# Side-chain replacements in a minibinder against glutathione transferase

The target was glutathione transferase.

Target sequence: MKLYGSTTSPFVRRIRIVLASIDHEFLNLQIFSGADRELLASRNPTLKVPCLEDGSEIIFDSRIIYNYLADKYQYEPLTWEAENQLTLIDAANDSFVQLLLLKRSDFDIAQEKLYFNLQSERIEGVLTSLSNQINRGLFSGWNYPEICLYSLVDWVLFRELHDMQDYPELLWFYEKHQNKIEVTATDPRT

Starting binder sequence: MDRNDLLERYRQLAAEGKIPTKEARKMAMAIILAGIRMLEEGKSDEEVEEYLREALRALAEKLAQ

Folding the sequences together gives this model.
Amino acid sequence: MKLYGSTTSPFVRRIRIVLASIDHEFLNLQIFSGADRELLASRNPTLKVPCLEDGSEIIFDSRIIYNYLADKYQYEPLTWEAENQLTLIDAANDSFVQLLLLKRSDFDIAQEKLYFNLQSERIEGVLTSLSNQINRGLFSGWNYPEICLYSLVDWVLFRELHDMQDYPELLWFYEKHQNKIEVTATDPRT
Amino acid sequence: MDRNDLLERYRQLAAEGKIPTKEARKMAMAIILAGIRMLEEGKSDEEVEEYLREALRALAEKLAQ
């Protein structure tokens, strides 16, 4: 199996952690230009990572890749509750990506604009919801929802995208998992 | 005493204005997370409370300087 990705993508990190004990080749691509972008485009027209190649199969979007791997290796199916958890995590992660890309495109995302305000409102609502779930004893294992939540939180800290001090439950969750071998091996800082 | 009790203590410090700066919040969070680690390692509620009292008192003294 080949995983097309980036060492700094939280969506790629989810799959790298899932694959930590499975034989694969990881291709760290420069996805914005050059031969790496052309290679990615030849496999995935969305121009996004992660993208998984397994023999003749090309699977893209981290959520679909996980479902493919779960079927291949006979993991327990995600419950509807877990699917909703992933939907919350993805909504916040996507809103952060939108704001980051706008900032990198020279927009002042601190301005009061409908689109910027919507992204920020979604982020706050979702982080609050996830914090409340931790308080109720959810996210208590190390399954795919926890892997996705960790990858989001660490990426937000790494990119300095949000003041996470308002979310002590998420910081406790982050500290709880930060020393796992598969986590340290995929740290975007290294 | 459990994890949620200690996280609520952090929220109370913030709500009372006792950790007003980004640096103060980081220091308080590190103290609270250390207390939670002590609970998870099987320390008694008394041991954790003594640690928290000492560490939070030292933080308050530092912030008053």

All structures and binding outcomes described here were predicted by computation, and none was measured.

## Round 1: E40W

The E40W variant was predicted to bind far more weakly than the starting design. Glu40, in the binder's second helix, had formed a hydrogen bond with target Trp172, and with tryptophan there no reliable binding arrangement emerged. The bulky ring probably could not stand in for a carboxylate as a hydrogen-bond acceptor. The replacement was discarded.

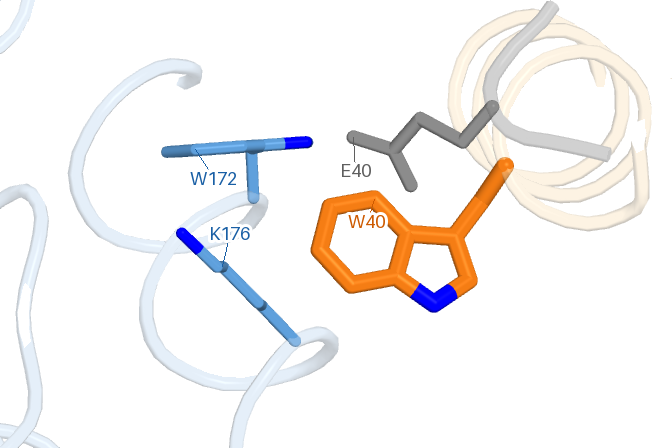
E40W is shown with the old side chain in gray, the new one in orange and target Trp172 and Lys176 in blue. In every panel, a dashed line is a polar contact in that particular model; the description keeps to bonds found in a majority of the models.

## Round 2: N4Q/A14K/K22L

Together, N4Q/A14K/K22L were predicted to be highly advantageous, and all three were carried forward. In the binder's first helix, Gln4 kept the hydrogen bond that Asn4 had made to the backbone of target Asn135. Lys14 formed a salt bridge with target Asp166, where alanine had made no lasting contact.

In the second helix, Leu22 only grazed target Asp163 and Gln165, replacing a lysine with no stable partner, and binder Met29 gained contact with Gln165. The new charge pair was a plausible source of the improvement, but no replacement was tested alone.

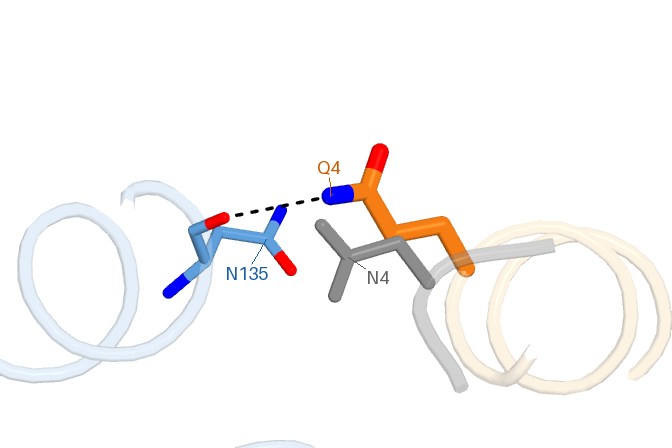
N4Q is shown beside target Asn135.

## Round 3: R3V/R25L/K26L

R3V/R25L/K26L was predicted to be severely damaging relative to the best design so far and was dropped. Binder Arg3 had hydrogen-bonded to the backbone of target Ile134 and rested against Trp172. Binder Arg25 had paired with target Asp163 and, like its neighbor Lys26, touched target Gln165. The variant could not be placed reliably on the target. Hydrophobic side chains cannot supply those polar bonds, although the share of each replacement was unresolved.

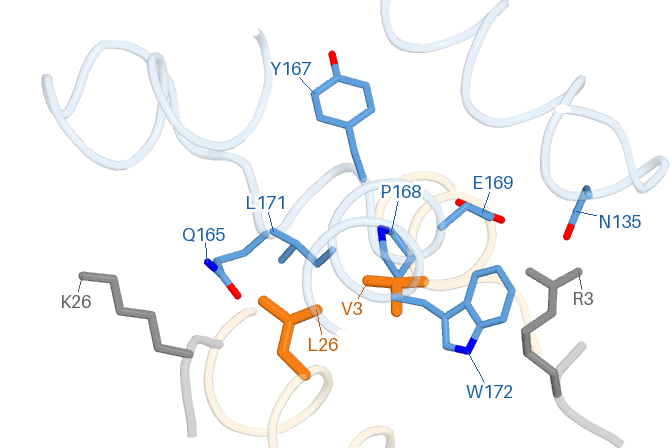
R3V and K26L are overlaid on the earlier design's pose, with target Asn135, Gln165, Tyr167, Pro168, Glu169, Leu171 and Trp172.

## Round 4: Y10M

With Y10M, the binder was predicted to bind much more weakly, so tyrosine stayed. From the first helix, Tyr10 had hydrogen-bonded to the backbone of target Gln165 and lain against Pro168. Methionine has neither the hydroxyl nor the flat ring, which may explain why no dependable complex was obtained.

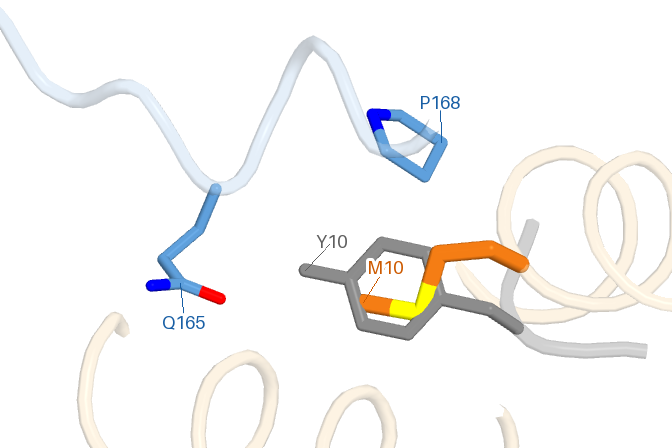
Y10M is shown with target Gln165 and Pro168.

## Round 5: R3A

The single replacement R3A was predicted to be strongly damaging and was rejected. Binder Ala3 still touched target Trp172 but lacked arginine's hydrogen bond to the Ile134 backbone. Binder Gln4 also lost its bond to target Asn135, while binder Leu7 gained contact with Trp172. The long arginine side chain appeared to anchor this end of the first helix.

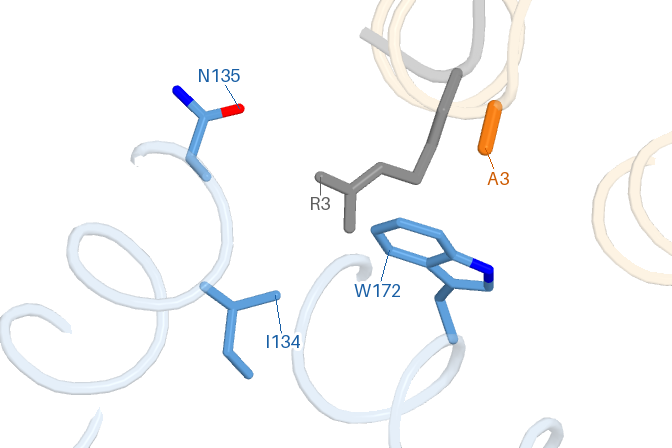
R3A is shown with target Ile134, Asn135 and Trp172.

## Round 6: E40Q

The E40Q variant was predicted to bind more weakly and was set aside. Binder Gln40 made only marginal contact with target Trp172, and glutamate's hydrogen bond was gone. Because the two side chains are similar in size, the result suggested that the charged carboxylate, a stronger acceptor for the indole NH, mattered here.

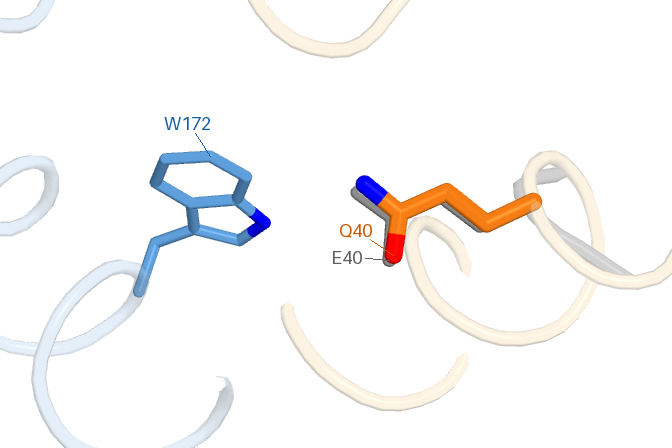
E40Q is shown next to target Trp172.

## Round 7: I36F

I36F, in the second helix, was predicted to be damaging and was not kept. Like isoleucine, Phe36 lay against target Trp172, and binder Leu22 and Arg37 gained contacts with target Asp163 and Trp172, respectively. In the first helix, however, Gln4 and Tyr10 lost their hydrogen bonds to the target backbone, and Leu7 lost contact with target Glu169. The larger ring may have disturbed how the two helices sat together on the target.

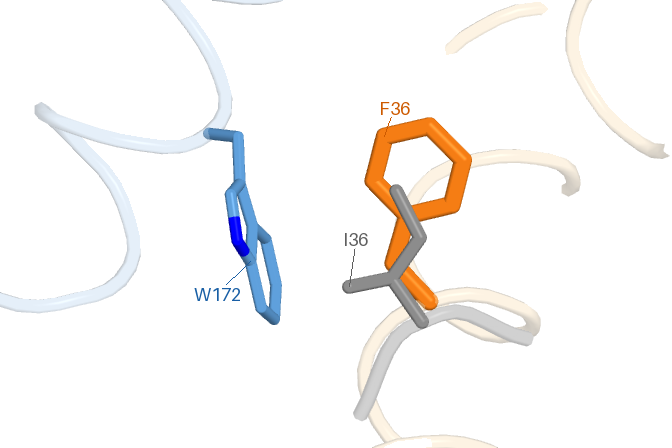
I36F is shown beside target Trp172.

## Round 8: L33T

Much weaker binding was predicted for L33T, and leucine was retained. In the second helix, Leu33 had spanned target Leu171, Trp172 and Glu175, whereas threonine reached only Trp172, to which it formed a hydrogen bond. Binder Gln4 and Glu40 lost their own hydrogen bonds, and binder Leu7 parted from target Glu169. A new polar bond apparently did not compensate for leucine's broader nonpolar surface.

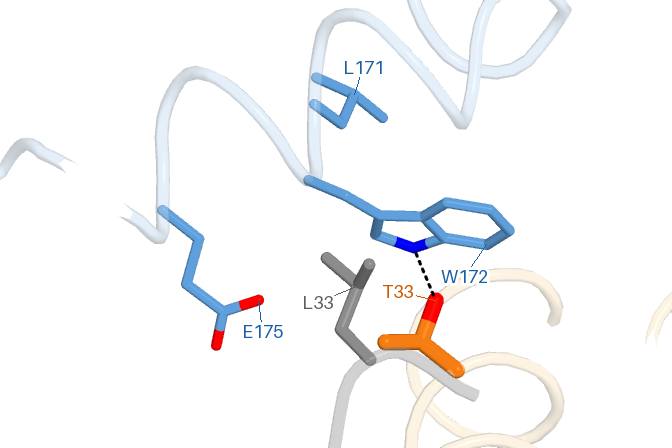
L33T is shown with target Leu171, Trp172 and Glu175.

## Round 9: I36V

The I36V variant was predicted to bind more tightly and became the best design so far. Binder Val36 preserved the contact with target Trp172, and binder Glu40 now rested against that ring as well as hydrogen-bonding to it. Given the result with phenylalanine, a smaller side chain at position 36 seemed to let the helix settle around the tryptophan.

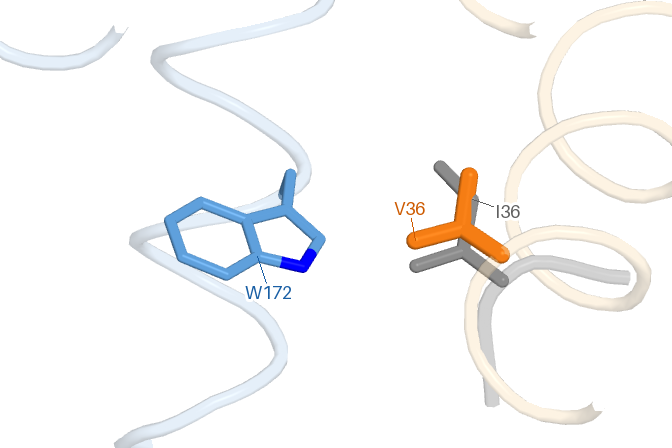
I36V is shown beside target Trp172.

## Round 10: E40I

E40I was predicted to be very damaging and was discarded. Binder Glu40 had provided both a hydrogen bond and close packing at target Trp172, and the isoleucine variant had no well-defined bound position. As with tryptophan and glutamine, the missing carboxylate was a likely cause.

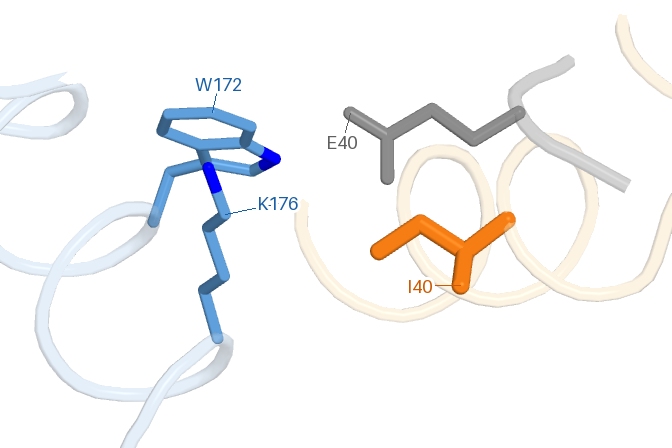
E40I is shown with target Trp172 and Lys176.

## Round 11: L33A

The binder carrying L33A was predicted to bind far more weakly and was not pursued. No trustworthy arrangement was found once binder Leu33, which had covered target Leu171, Trp172 and Glu175, was cut back to a methyl group. Alanine, like threonine, was probably too short to fill this space.

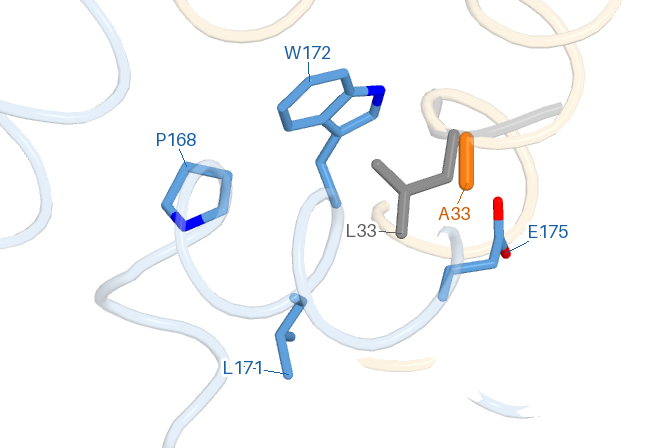
L33A is overlaid on the earlier design's pose, with target Pro168, Leu171, Trp172 and Glu175.

## Round 12: R11H/K26L/M29I

The combination R11H/K26L/M29I was predicted to be severely damaging and was rejected. Binder Arg11 had formed a salt bridge with target Glu169 and touched Pro168. Binder Lys26 had met target Gln165, and binder Met29 had stretched across target Gln165, Pro168 and Leu171. The variant gave no reliable complex. Loss of the charge pair or of methionine's flexible reach could have contributed, but the effects could not be separated.

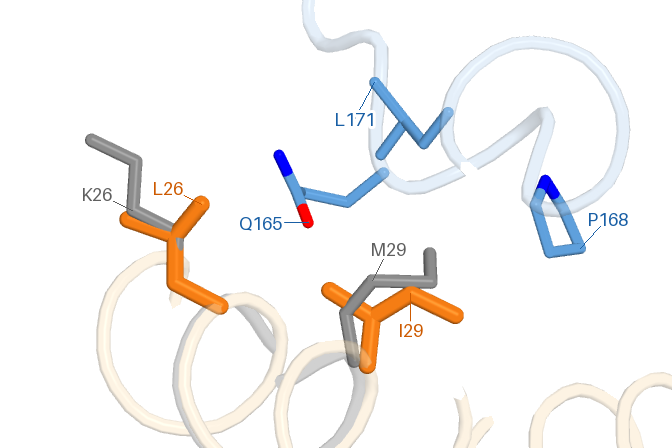
M29I and K26L are overlaid on the earlier design's pose, with target Gln165, Pro168 and Leu171.

## Round 13: R3V

On its own, R3V was predicted to weaken binding, and arginine remained. Binder Val3 kept contact with target Trp172 but could not hydrogen-bond to the Ile134 backbone, and binder Glu40 lost its packing against Trp172. Valine and alanine both suggested that nonpolar contact covered only part of arginine's role.

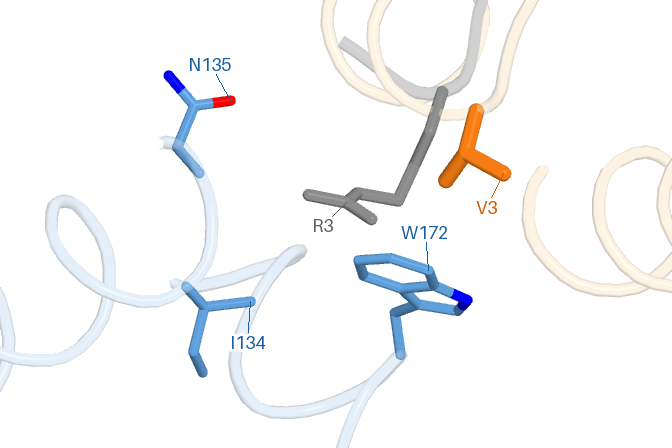
R3V is shown with target Ile134, Asn135 and Trp172.

## Round 14: L22F/K26R/R37K

The L22F/K26R/R37K variant was predicted to bind much more weakly and was dropped. All three sites lay in the binder's second helix. Leu22 had brushed target Asp163 and Gln165, Lys26 had touched Gln165, and Arg37 had lain against target Glu175 in a salt bridge. Although every charge was conserved, the variant found no convincing placement, and the contacts did not reveal which replacement was responsible.

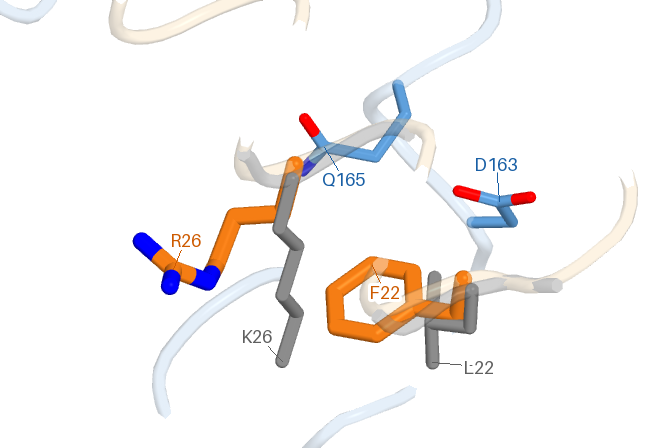
L22F and K26R are overlaid on the earlier design's pose, with target Asp163 and Gln165.

## Round 15: L7M/R11Q/K26R

L7M/R11Q/K26R was predicted to be highly damaging and was not adopted. Binder Met7 touched target Pro168 and Trp172, where leucine had touched Pro168 and Glu169. Binder Gln11 lacked arginine's salt bridge to Glu169 and scarcely reached Pro168, while binder Arg26 maintained the contact with target Gln165.

The binder also shifted on the target: its Arg3 lost the bond to target Ile134, and its Tyr10 lost packing against Gln165 and Pro168. Removing the charge at position 11 may have loosened the first helix, although that change was not isolated.

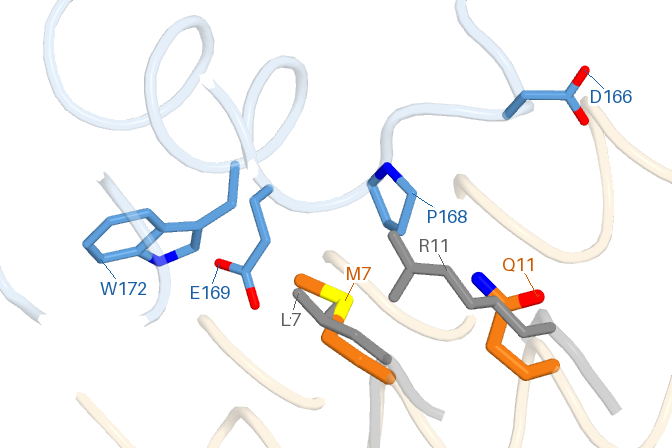
L7M and R11Q are shown with target Asp166, Pro168, Glu169 and Trp172.

## Round 16: L33F

Weaker binding was predicted for L33F, so leucine again stayed. Binder Phe33 retained contact with target Leu171 and Trp172 but not Glu175. Binder Tyr10 and Arg37 lost packing against target Gln165 and Glu175, respectively, and binder Glu40 lost its hydrogen bond. With smaller and larger residues both disfavored, position 33 appeared to depend on leucine's size and shape.

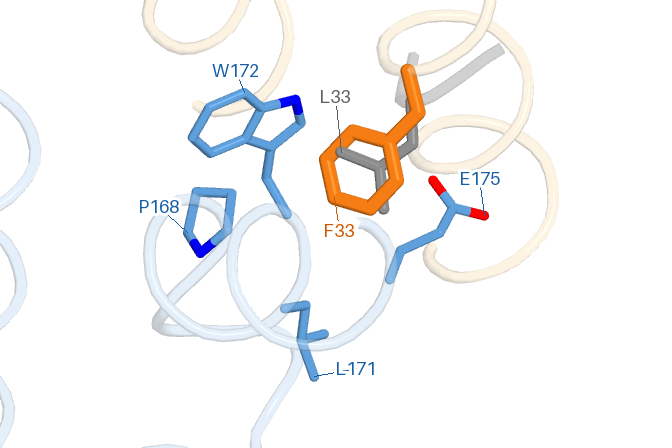
L33F is shown with target Pro168, Leu171, Trp172 and Glu175.

## Round 17: L7F

L7F was predicted to be advantageous and was carried forward. In the first helix, Phe7 kept leucine's contacts with target Pro168 and Glu169 and also reached Trp172. Binder Tyr10 no longer lay against Pro168, but the broader aromatic surface at position 7 apparently outweighed that loss.

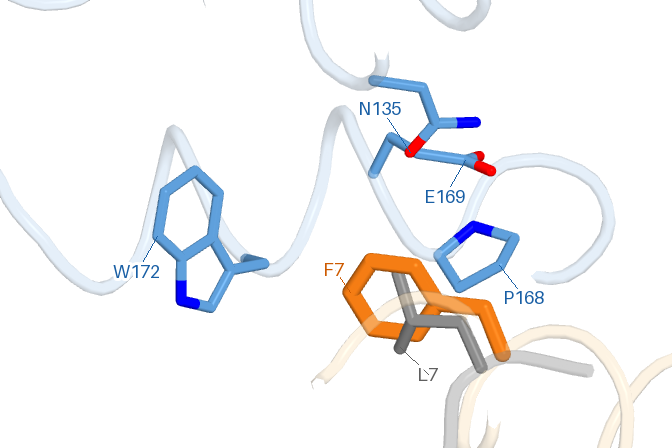
L7F is shown with target Asn135, Pro168, Glu169 and Trp172.

## Round 18: Y51F

Y51F was predicted to be tolerated, with binding essentially unchanged, and was not retained. Neither tyrosine nor phenylalanine at this site in the binder's third helix made persistent contact with the target, so the hydroxyl probably had little bearing on the interface.

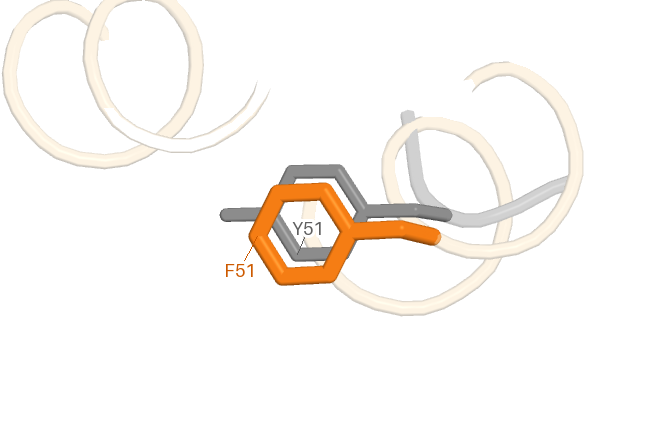
Y51F is shown with no target residue near enough to be drawn.

## The resulting design and what the predictions favored

The best design overall carried N4Q/L7F/A14K/K22L/I36V. It was predicted to bind far more tightly than the starting design, with a confidently modelled interface.

Final binder sequence: MDRQDLFERYRQLKAEGKIPTLEARKMAMAIILAGVRMLEEGKSDEEVEEYLREALRALAEKLAQ

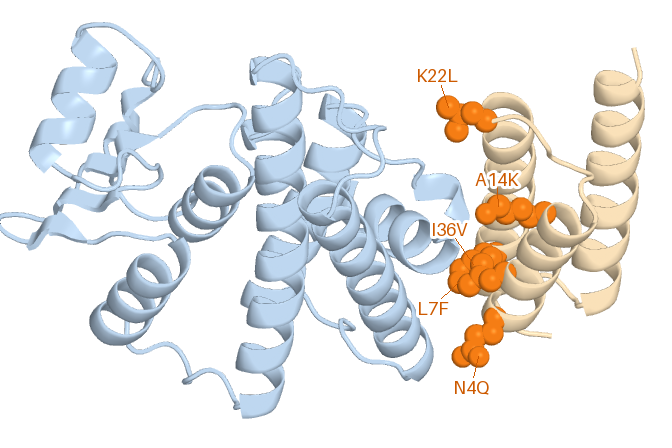
The whole final complex is shown with the target in pale blue, the binder in pale orange and the side chains that differ from the start as orange spheres.

The predictions favored a closely fitted nonpolar center over target Pro168, Leu171 and Trp172. On the binder, this meant an aromatic ring at position 7, leucine at 33 and a small valine at 36, alongside Met29, which was changed only in combination.

Around that center, they favored specific hydrogen-bonding side chains: binder Arg3 and Tyr10 for the target backbone at Ile134 and Gln165, and binder Glu40 for target Trp172. Binder Gln4 supplied a further backbone bond at target Asn135. Basic binder residues met the target's acidic ones, with Arg11, Lys14, Arg25 and Arg37 pairing with Glu169, Asp166, Asp163 and Glu175, respectively, although support for these pairs came only from combined replacements.

The predictions argued against exchanging the polar anchors for hydrophobic residues, removing the carboxylate at binder position 40, shortening Leu33, or placing a bulky ring at position 33 or 36.